# Designing a Minibinder Against a Thermonema Nuclease

The target is a nuclease from Thermonema, or possibly one domain of it. Its binding site is mostly helical, with adjoining loops, and mixes hydrophobic side chains with charged ones.

Target sequence: MIQEEDKAAEIALRLDAIAANLLYPSETDEPFEGFYWLIEKTEGALTKEEVRAILDLPDEVPIEERRFDAFFYPVAVPQDWHSEEELELVNQFQEMIFELRKLLRKPQVFVVGGEVEKEVYIVGKVKEHNFWAGLKTKIVET

Starting design, a 66-residue minibinder: QDDEEEIKEIRKILREFWLKMISAEDESGASPDDEDELIILRKLRKAYRNFLKQLKKKKKKKKKKQ

Predicted starting complex, target first:
Amino acid sequence: MIQEEDKAAEIALRLDAIAANLLYPSETDEPFEGFYWLIEKTEGALTKEEVRAILDLPDEVPIEERRFDAFFYPVAVPQDWHSEEELELVNQFQEMIFELRKLLRKPQVFVVGGEVEKEVYIVGKVKEHNFWAGLKTKIVET
Amino acid sequence: QDDEEEIKEIRKILREFWLKMISAEDESGASPDDEDELIILRKLRKAYRNFLKQLKKKKKKKKKKQ
Repeated sequence: MIQEEDKAAEIALRLDAIAANLLYPSETDEPFEGFYWLIEKTEGALTKEEVRAILDLPDEVPIEERRFDAFFYPVAVPQDWHSEEELELVNQFQEMIFELRKLLRKPQVFVVGGEVEKEVYIVGKVKEHNFWAGLKTKIVET
Repeated sequence: QDDEEEIKEIRKILREFWLKMISAEDESGASPDDEDELIILRKLRKAYRNFLKQLKKKKKKKKKKQ
């Protein structure tokens, strides 16, 4: 139990470092924060109901699952209009995504909360361990 | 120019590769093995890093000729 939490905290710090200089762009640019969940799920994808329970959210709080690739497409794929600086930023996001996929089994994206300001949880089971971890950020959408 | 067209072609290939990864996930209803996805993602990263190197090299050549 205590050794498992120490490992989970270590992974969360590693995730912090992987994402330390990146901001997810929406109407605002928001940083990522590493996190972990000590839950007893060993197989399968998380459901919205499981996420609600883990976060202890009231029934009225909306939860949406988004595709991992769709969430990251705007920052991970170069576009014709990108400047050299934006192309380097794409490289950095691709590196973050690669490190996420190395650490996490089939990460999922859950978008939680209000109509405008929302919390985003990018989460997966940590490979070879019995806990879950990921990155969280905020988005502003209207 | 040949340089501008080469860059556009490389970018198009990278975008198509990324989109194919998304489409494959939709078709199966379950994503491929984690290791298969890492292989694909590693190829994407290598191709993109080579693209950035070529972009820098071409800008250096253009400055030298000026």

The binder presents two helices joined by a loop. Its first helix lies against target residues including D69, A76 and P78, while its second runs past the target's L87, N91, F98 and R101.

Every structure and every change in binding described here is a computational prediction, unconfirmed by experiment. Each round edits the incumbent, the best design so far, and is judged against it.

## Round 1. R11A

What happens when R11A trims an arginine in the first helix to alanine?

Result: The design ranks higher and becomes the incumbent. The arginine touches target P78 and Q79 and forms a salt bridge with D80, whereas alanine keeps only P78. Farther along, binder R15 reaches target Y73 and binder W18 hydrogen-bonds to the backbone of target D69, though a salt bridge to target R105 disappears. A small side chain may let the helix settle more favorably.

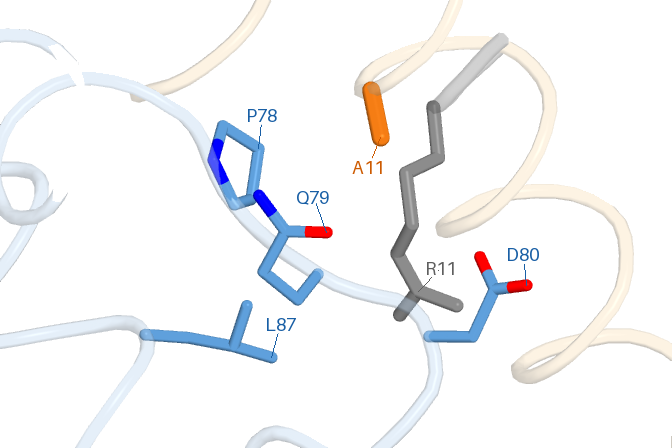
R11A beside target P78, Q79, D80 and L87, with the old side chain gray, the new one orange and target residues blue. Throughout, dashed lines are the polar contacts of just the one model drawn; some don't hold up in repeat predictions, and the text doesn't count them.

## Round 2. L14V+E37F

How does the design fare with L14V+E37F, one edit in each helix?

Result: It is a better predicted binder, and both edits carry forward. Valine keeps leucine's contact with target P78 and adds V77. Phenylalanine gives up glutamate's salt bridge to target R101 and rests against I97 and R101 instead. Both plausibly improve nonpolar packing, but neither can be credited separately.

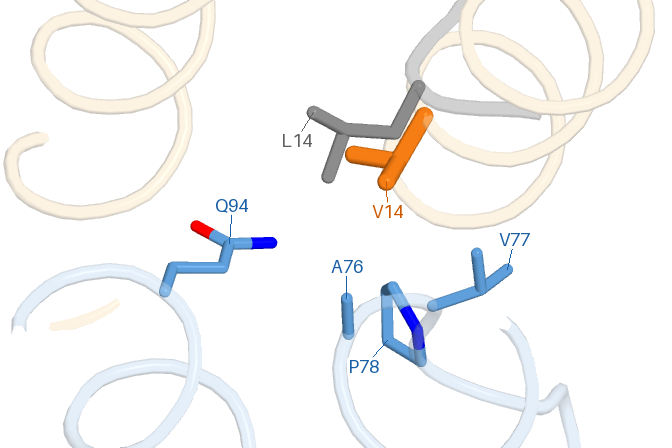
L14V with target A76, V77, P78 and Q94.

## Round 3. L41H

What does L41H do by placing a polar ring in the second helix?

Result: The design is superior by the score and takes over as incumbent. Leucine contacts only target F98. Histidine lies against I97, F98 and R101 and hydrogen-bonds to R101, so it may suit this mixed surface by both packing and bonding. Elsewhere, binder E25 engages target R67 and D69, while binder D34 loses contacts.

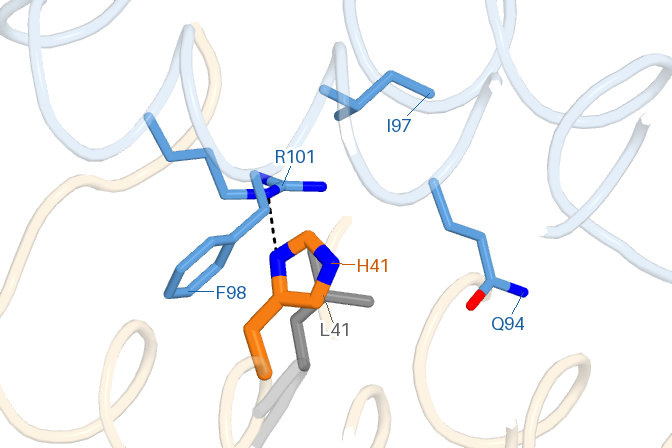
L41H among target Q94, I97, F98 and R101.

## Round 4. R15M

Does it matter when R15M removes a charge from the first helix?

Result: The design ranks about level, and the incumbent stays. Methionine leans on target Y73 just as arginine does, suggesting that this contact needs no positive charge.

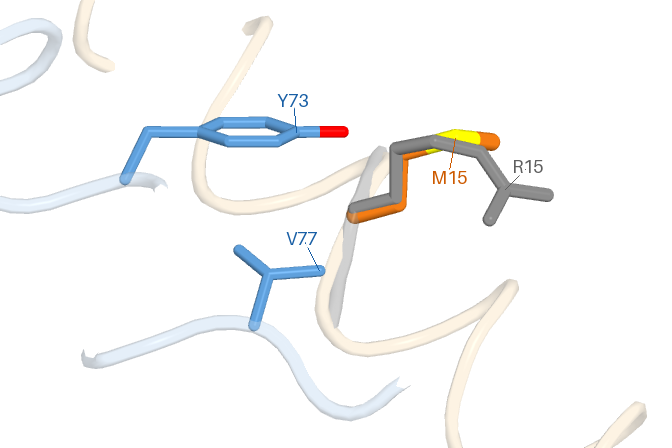
R15M near target Y73 and V77.

## Round 5. R42K

What follows when R42K exchanges one basic residue for another?

Result: Predicted binding is essentially unchanged, so the edit is not kept. Either side chain rests on target F98, probably because both offer the ring a hydrocarbon stem.

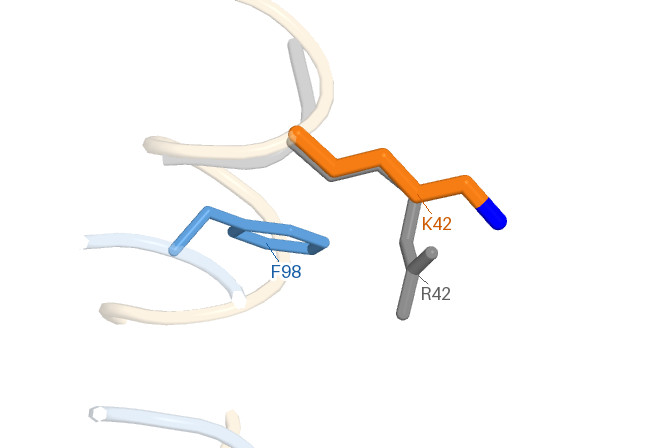
R42K next to target F98.

## Round 6. K56R

And what of K56R, the reverse exchange, later in the second helix?

Result: The two designs are comparable by the score, and lysine remains. It only grazes target E84, while arginine forms salt bridges with E84 and E88. These bring no evident benefit, perhaps because water competes for the charges.

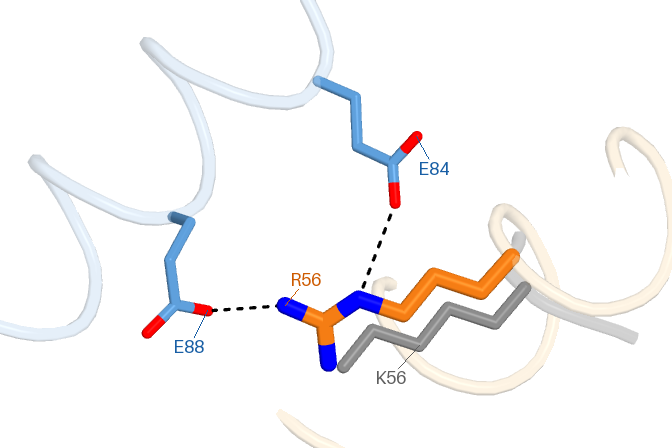
K56R with target E84 and E88.

## Round 7. A11L+R15Q

How does the first helix respond to A11L+R15Q?

Result: The design is a poorer predicted binder, and both edits are dropped. Leucine extends beyond target P78 to Q79 and D80, and glutamine adds a hydrogen bond to the existing contact with target Y73. However, binder I7 and K8 lose target D80, and I7 also loses target L87. Leucine may displace its neighbors, although this pair alone cannot assign blame.

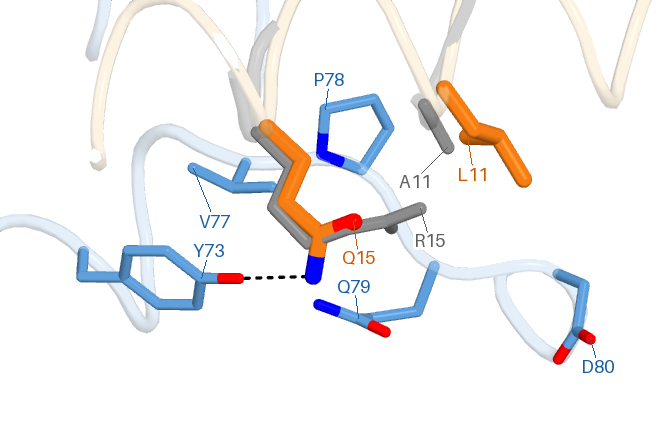
A11L+R15Q with target Y73, V77, P78, Q79 and D80.

## Round 8. I22L

What is the effect of I22L, which moves a side-chain branch in the first helix?

Result: The design ranks lower, so isoleucine stays. Leucine still touches target D69 and A70, but the hydrogen bond from this position's backbone to target R67 is gone. The binder's loop also loses hydrogen bonds to target F68 and R101. Isoleucine's shape may help position this end of the helix.

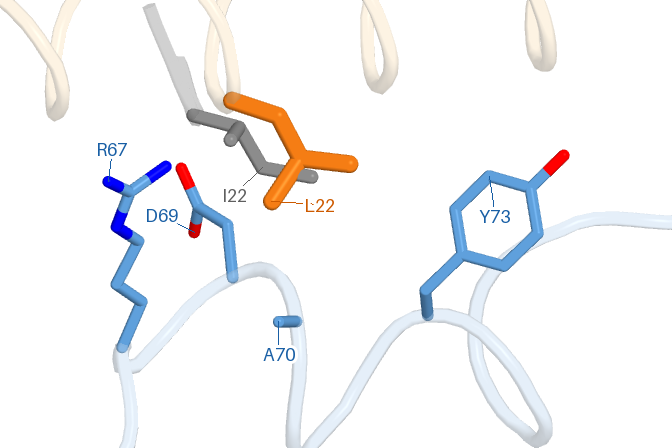
I22L beside target R67, D69, A70 and Y73.

## Round 9. I22N

What if I22N makes the same position polar?

Result: This version is inferior by the score and is set aside. Asparagine preserves the backbone bond to target R67 and the contact with D69, but loses A70. Binder E25 also lets go of target D69. Losing the R67 bond therefore cannot explain both substitutions, and a preference for isoleucine's particular shape is the likelier reading.

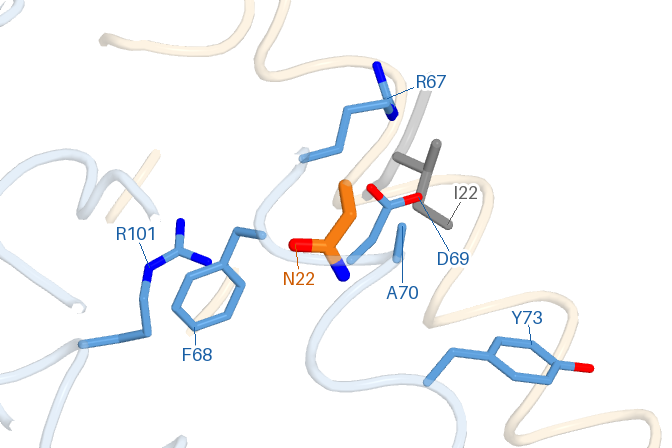
I22N with nearby target residues, including R67, D69 and A70.

## Round 10. S23D+R49K

Where does S23D+R49K, which alters both helices, leave the design?

Result: It ranks higher and becomes the incumbent. Serine brushes target R67, whereas aspartate has no lasting target contact. Lysine replaces arginine's marginal contacts with target N91 and E95 by a salt bridge to E95. Meanwhile, binder D26 takes over from E25 in pairing with target R67, and the backbone of binder P32 bonds to target R101, though binder I22 loses its backbone bond. Either edit, or both, could be responsible.

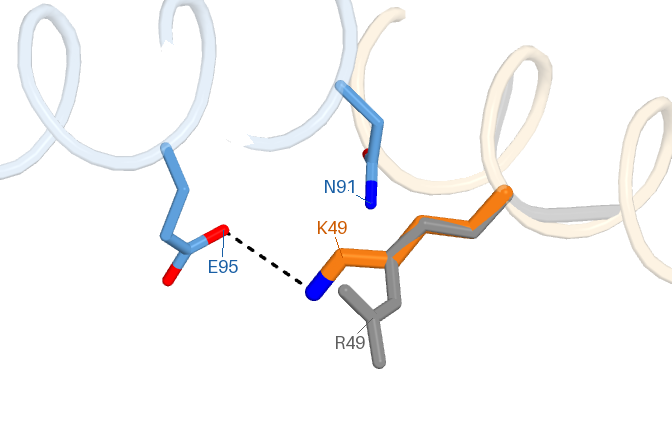
R49K facing target N91 and E95.

## Round 11. R15Q

What does R15Q do on its own?

Result: The design is about as good a predicted binder, and the incumbent stands. Glutamine retains arginine's packing against target Y73 and V77 and adds a hydrogen bond to Y73, while binder K49 loses its salt bridge. As with methionine, charge at position 15 appears dispensable.

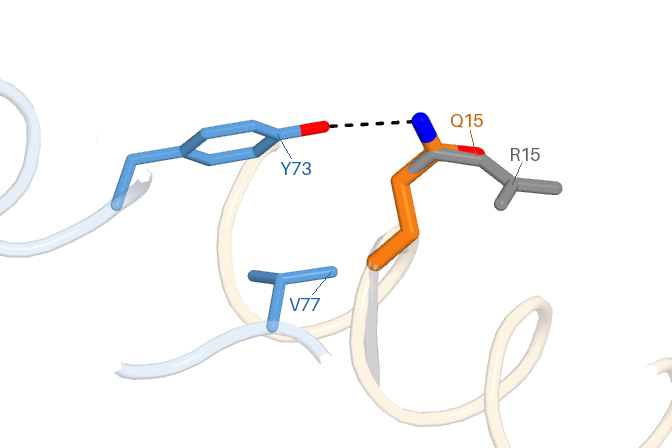
R15Q alongside target Y73 and V77.

## Round 12. A11L

And what does A11L do on its own?

Result: The design ranks far lower, and alanine is retained. Both residues touch target P78, but with leucine, binder I7 and K8 again lose target D80, and I7 loses target L87. New bonds from binder R15 to target P78 and D80 do not compensate. Since alanine outranks both arginine and leucine, position 11 seems to have little room.

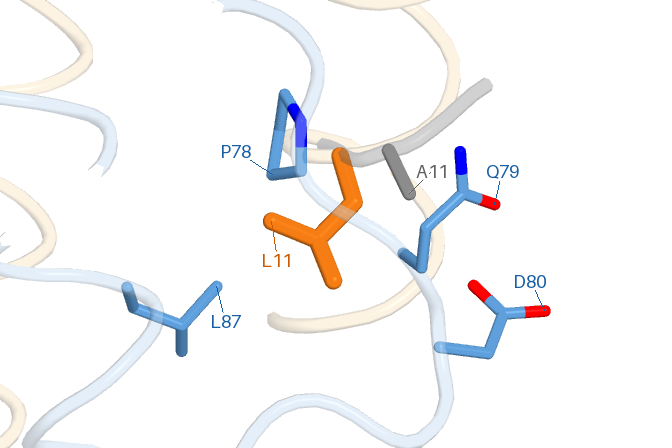
A11L near target P78, Q79, D80 and L87.

## Round 13. A11L+L55I

What comes of adding a second-helix edit to make A11L+L55I?

Result: The pair is inferior by the score and is discarded. Isoleucine at position 55 packs against target E84, which the original leucine only skims. Leucine at position 11 adds target D80 to P78, but the same binder I7 and K8 contacts vanish. The contacts do not clearly explain why the drop is smaller than with A11L alone.

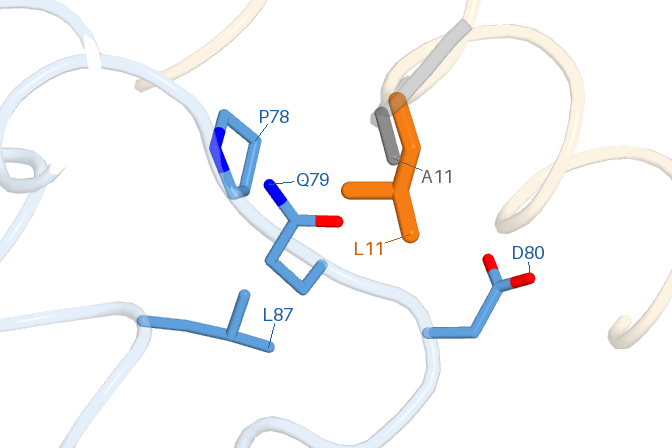
A11L with target P78, Q79, D80 and L87.

## Round 14. S31G

What happens when S31G removes a side chain from the binder's loop?

Result: A poorer predicted binder emerges, so serine stays. Serine hydrogen-bonds to target D69 and R101, while glycine holds no stable contact. Binder A30, P32 and D33 also lose contacts, although D34 gains some. The hydroxyl probably anchors the loop, and glycine's flexibility may loosen it further.

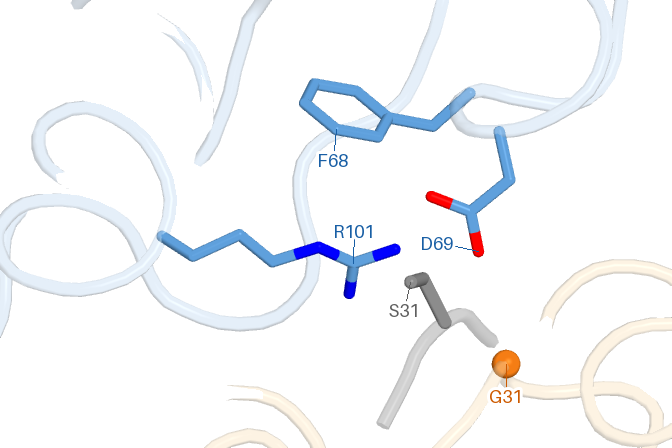
S31G beside target F68, D69 and R101.

## Round 15. R42Q

How does the design take R42Q, a neutral replacement in the second helix?

Result: Its rank hardly moves, and the incumbent is unchanged. Glutamine lies against target F98 as arginine and lysine do, so this contact appears not to depend on charge.

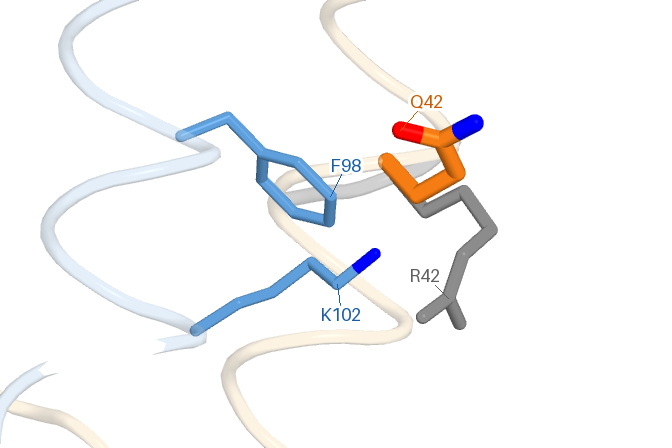
R42Q near target F98 and K102.

## Round 16. F37Y

What does F37Y bring by adding a hydroxyl to the ring?

Result: The design ranks lower, and phenylalanine remains. Tyrosine keeps the contact with target R101 and adds packing and a hydrogen bond to D69. Binder E25 and S31, however, lose their own hydrogen bonds to that target residue. The new bond may come at the expense of a more favorable network.

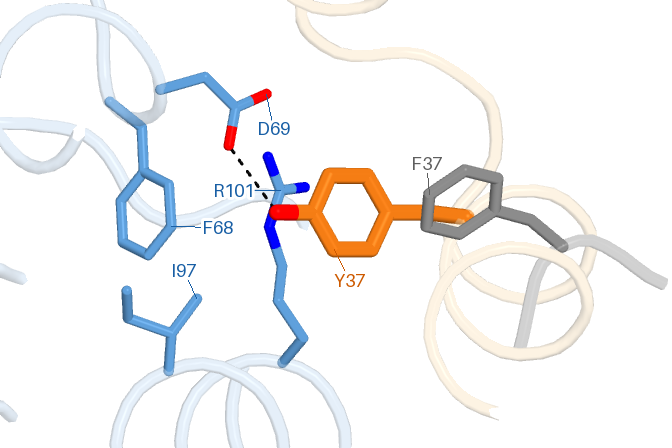
F37Y among target F68, D69, I97 and R101.

## Round 17. A11L+Y48H

What happens with A11L+Y48H, at two positions that both touch target P78?

Result: The design is a far poorer predicted binder, and neither edit is kept. Histidine retains target V90 and N91 and hydrogen-bonds to Q94, but loses tyrosine's contact with P78 and its bond to the L87 backbone. Leucine adds target L87, while binder I7 and K8 lose their contacts once more. This round cannot separate the two effects.

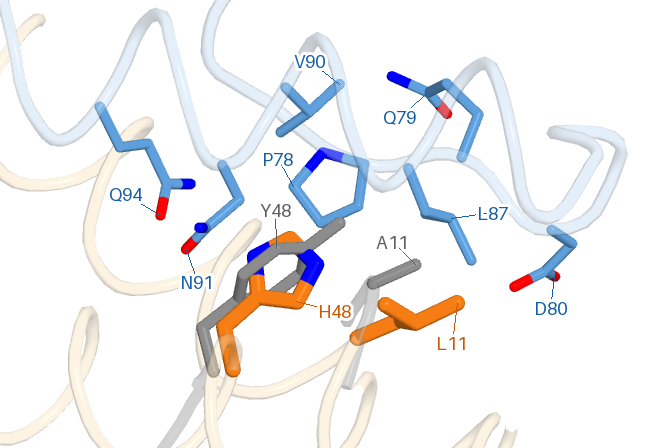
A11L+Y48H with target residues including P78, L87, V90, N91 and Q94.

## Round 18. L55I

How does L55I behave by itself?

Result: It is roughly equal by the score and is not adopted. Fuller contact with target E84 replaces leucine's glancing contacts with E84 and L87, to no clear effect. This points to A11L as the liability in round 13.

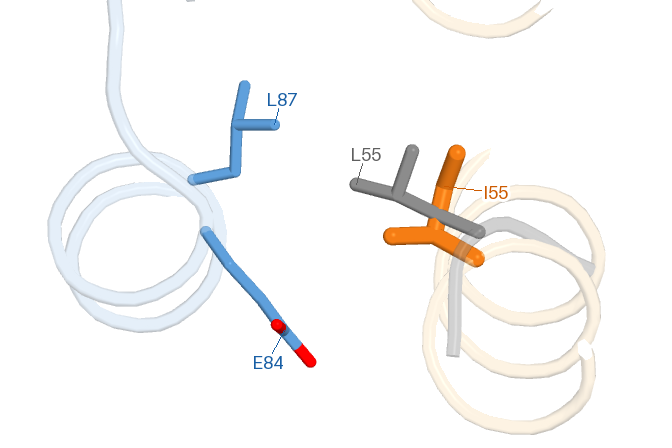
L55I next to target E84 and L87.

## Round 19. Y48H

How does Y48H behave by itself?

Result: The design ranks far lower, so tyrosine stays. Tyrosine spans target P78, V90, N91 and Q94 and hydrogen-bonds to the L87 backbone. Histidine keeps only N91, and binder F51 also loses target L87. The smaller ring seems unable to bridge the target's loop and helix.

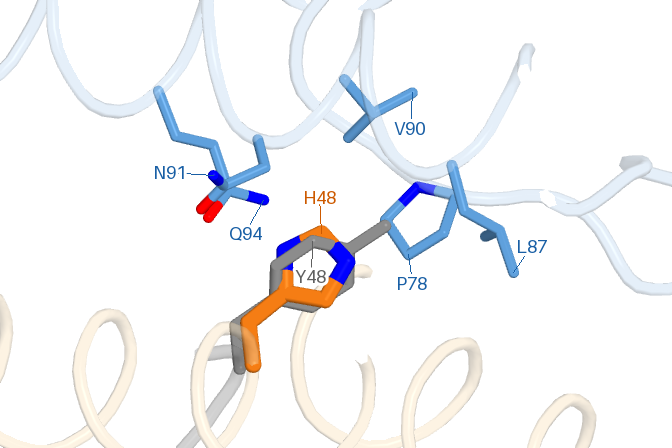
Y48H among target P78, L87, V90, N91 and Q94.

## The final design and what the target wants

The best design is the incumbent from round 10, carrying R11A+L14V+S23D+E37F+L41H+R49K. It is a far better predicted binder than the start, and its interface is modelled with confidence.

Final sequence: QDDEEEIKEIAKIVREFWLKMIDAEDESGASPDDEDFLIIHRKLRKAYKNFLKQLKKKKKKKKKKQ

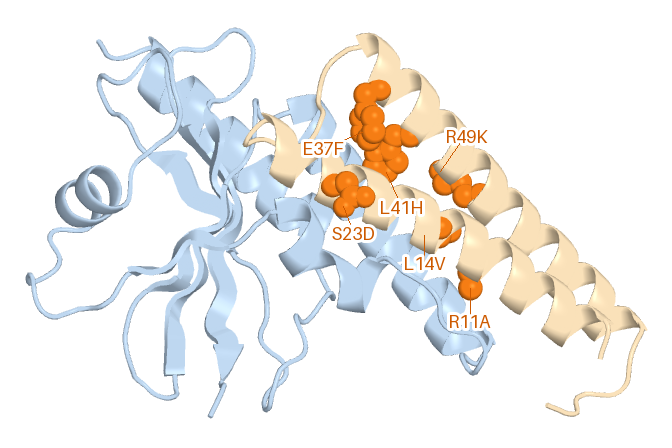
The final complex, with the target pale blue, the binder pale orange and side chains that differ from the start as orange spheres.

In the binder's first helix, the predictions favor a small residue at position 11, against target P78, with binder I7 and K8 free to reach target D80. They prefer isoleucine to leucine or asparagine at 22. Binder W18 contacts target Y73, A76, V77 and I97, although no round tests it. In the binder's loop, they favor serine over glycine at 31, linking target D69 and R101.

In the second helix, they favor tyrosine at 48, with its long reach and hydroxyl, and histidine at 41, which both packs and bonds at target R101. Phenylalanine is preferred to tyrosine at 37. The gains from L14V+E37F and S23D+R49K are supported only as pairs. Positions 15, 42, 55 and 56 tolerate the replacements tried without benefiting from them.

Above all, the predictions argue against bulk at binder position 11, a shorter ring at 48, and new contacts that displace those their neighbors already make.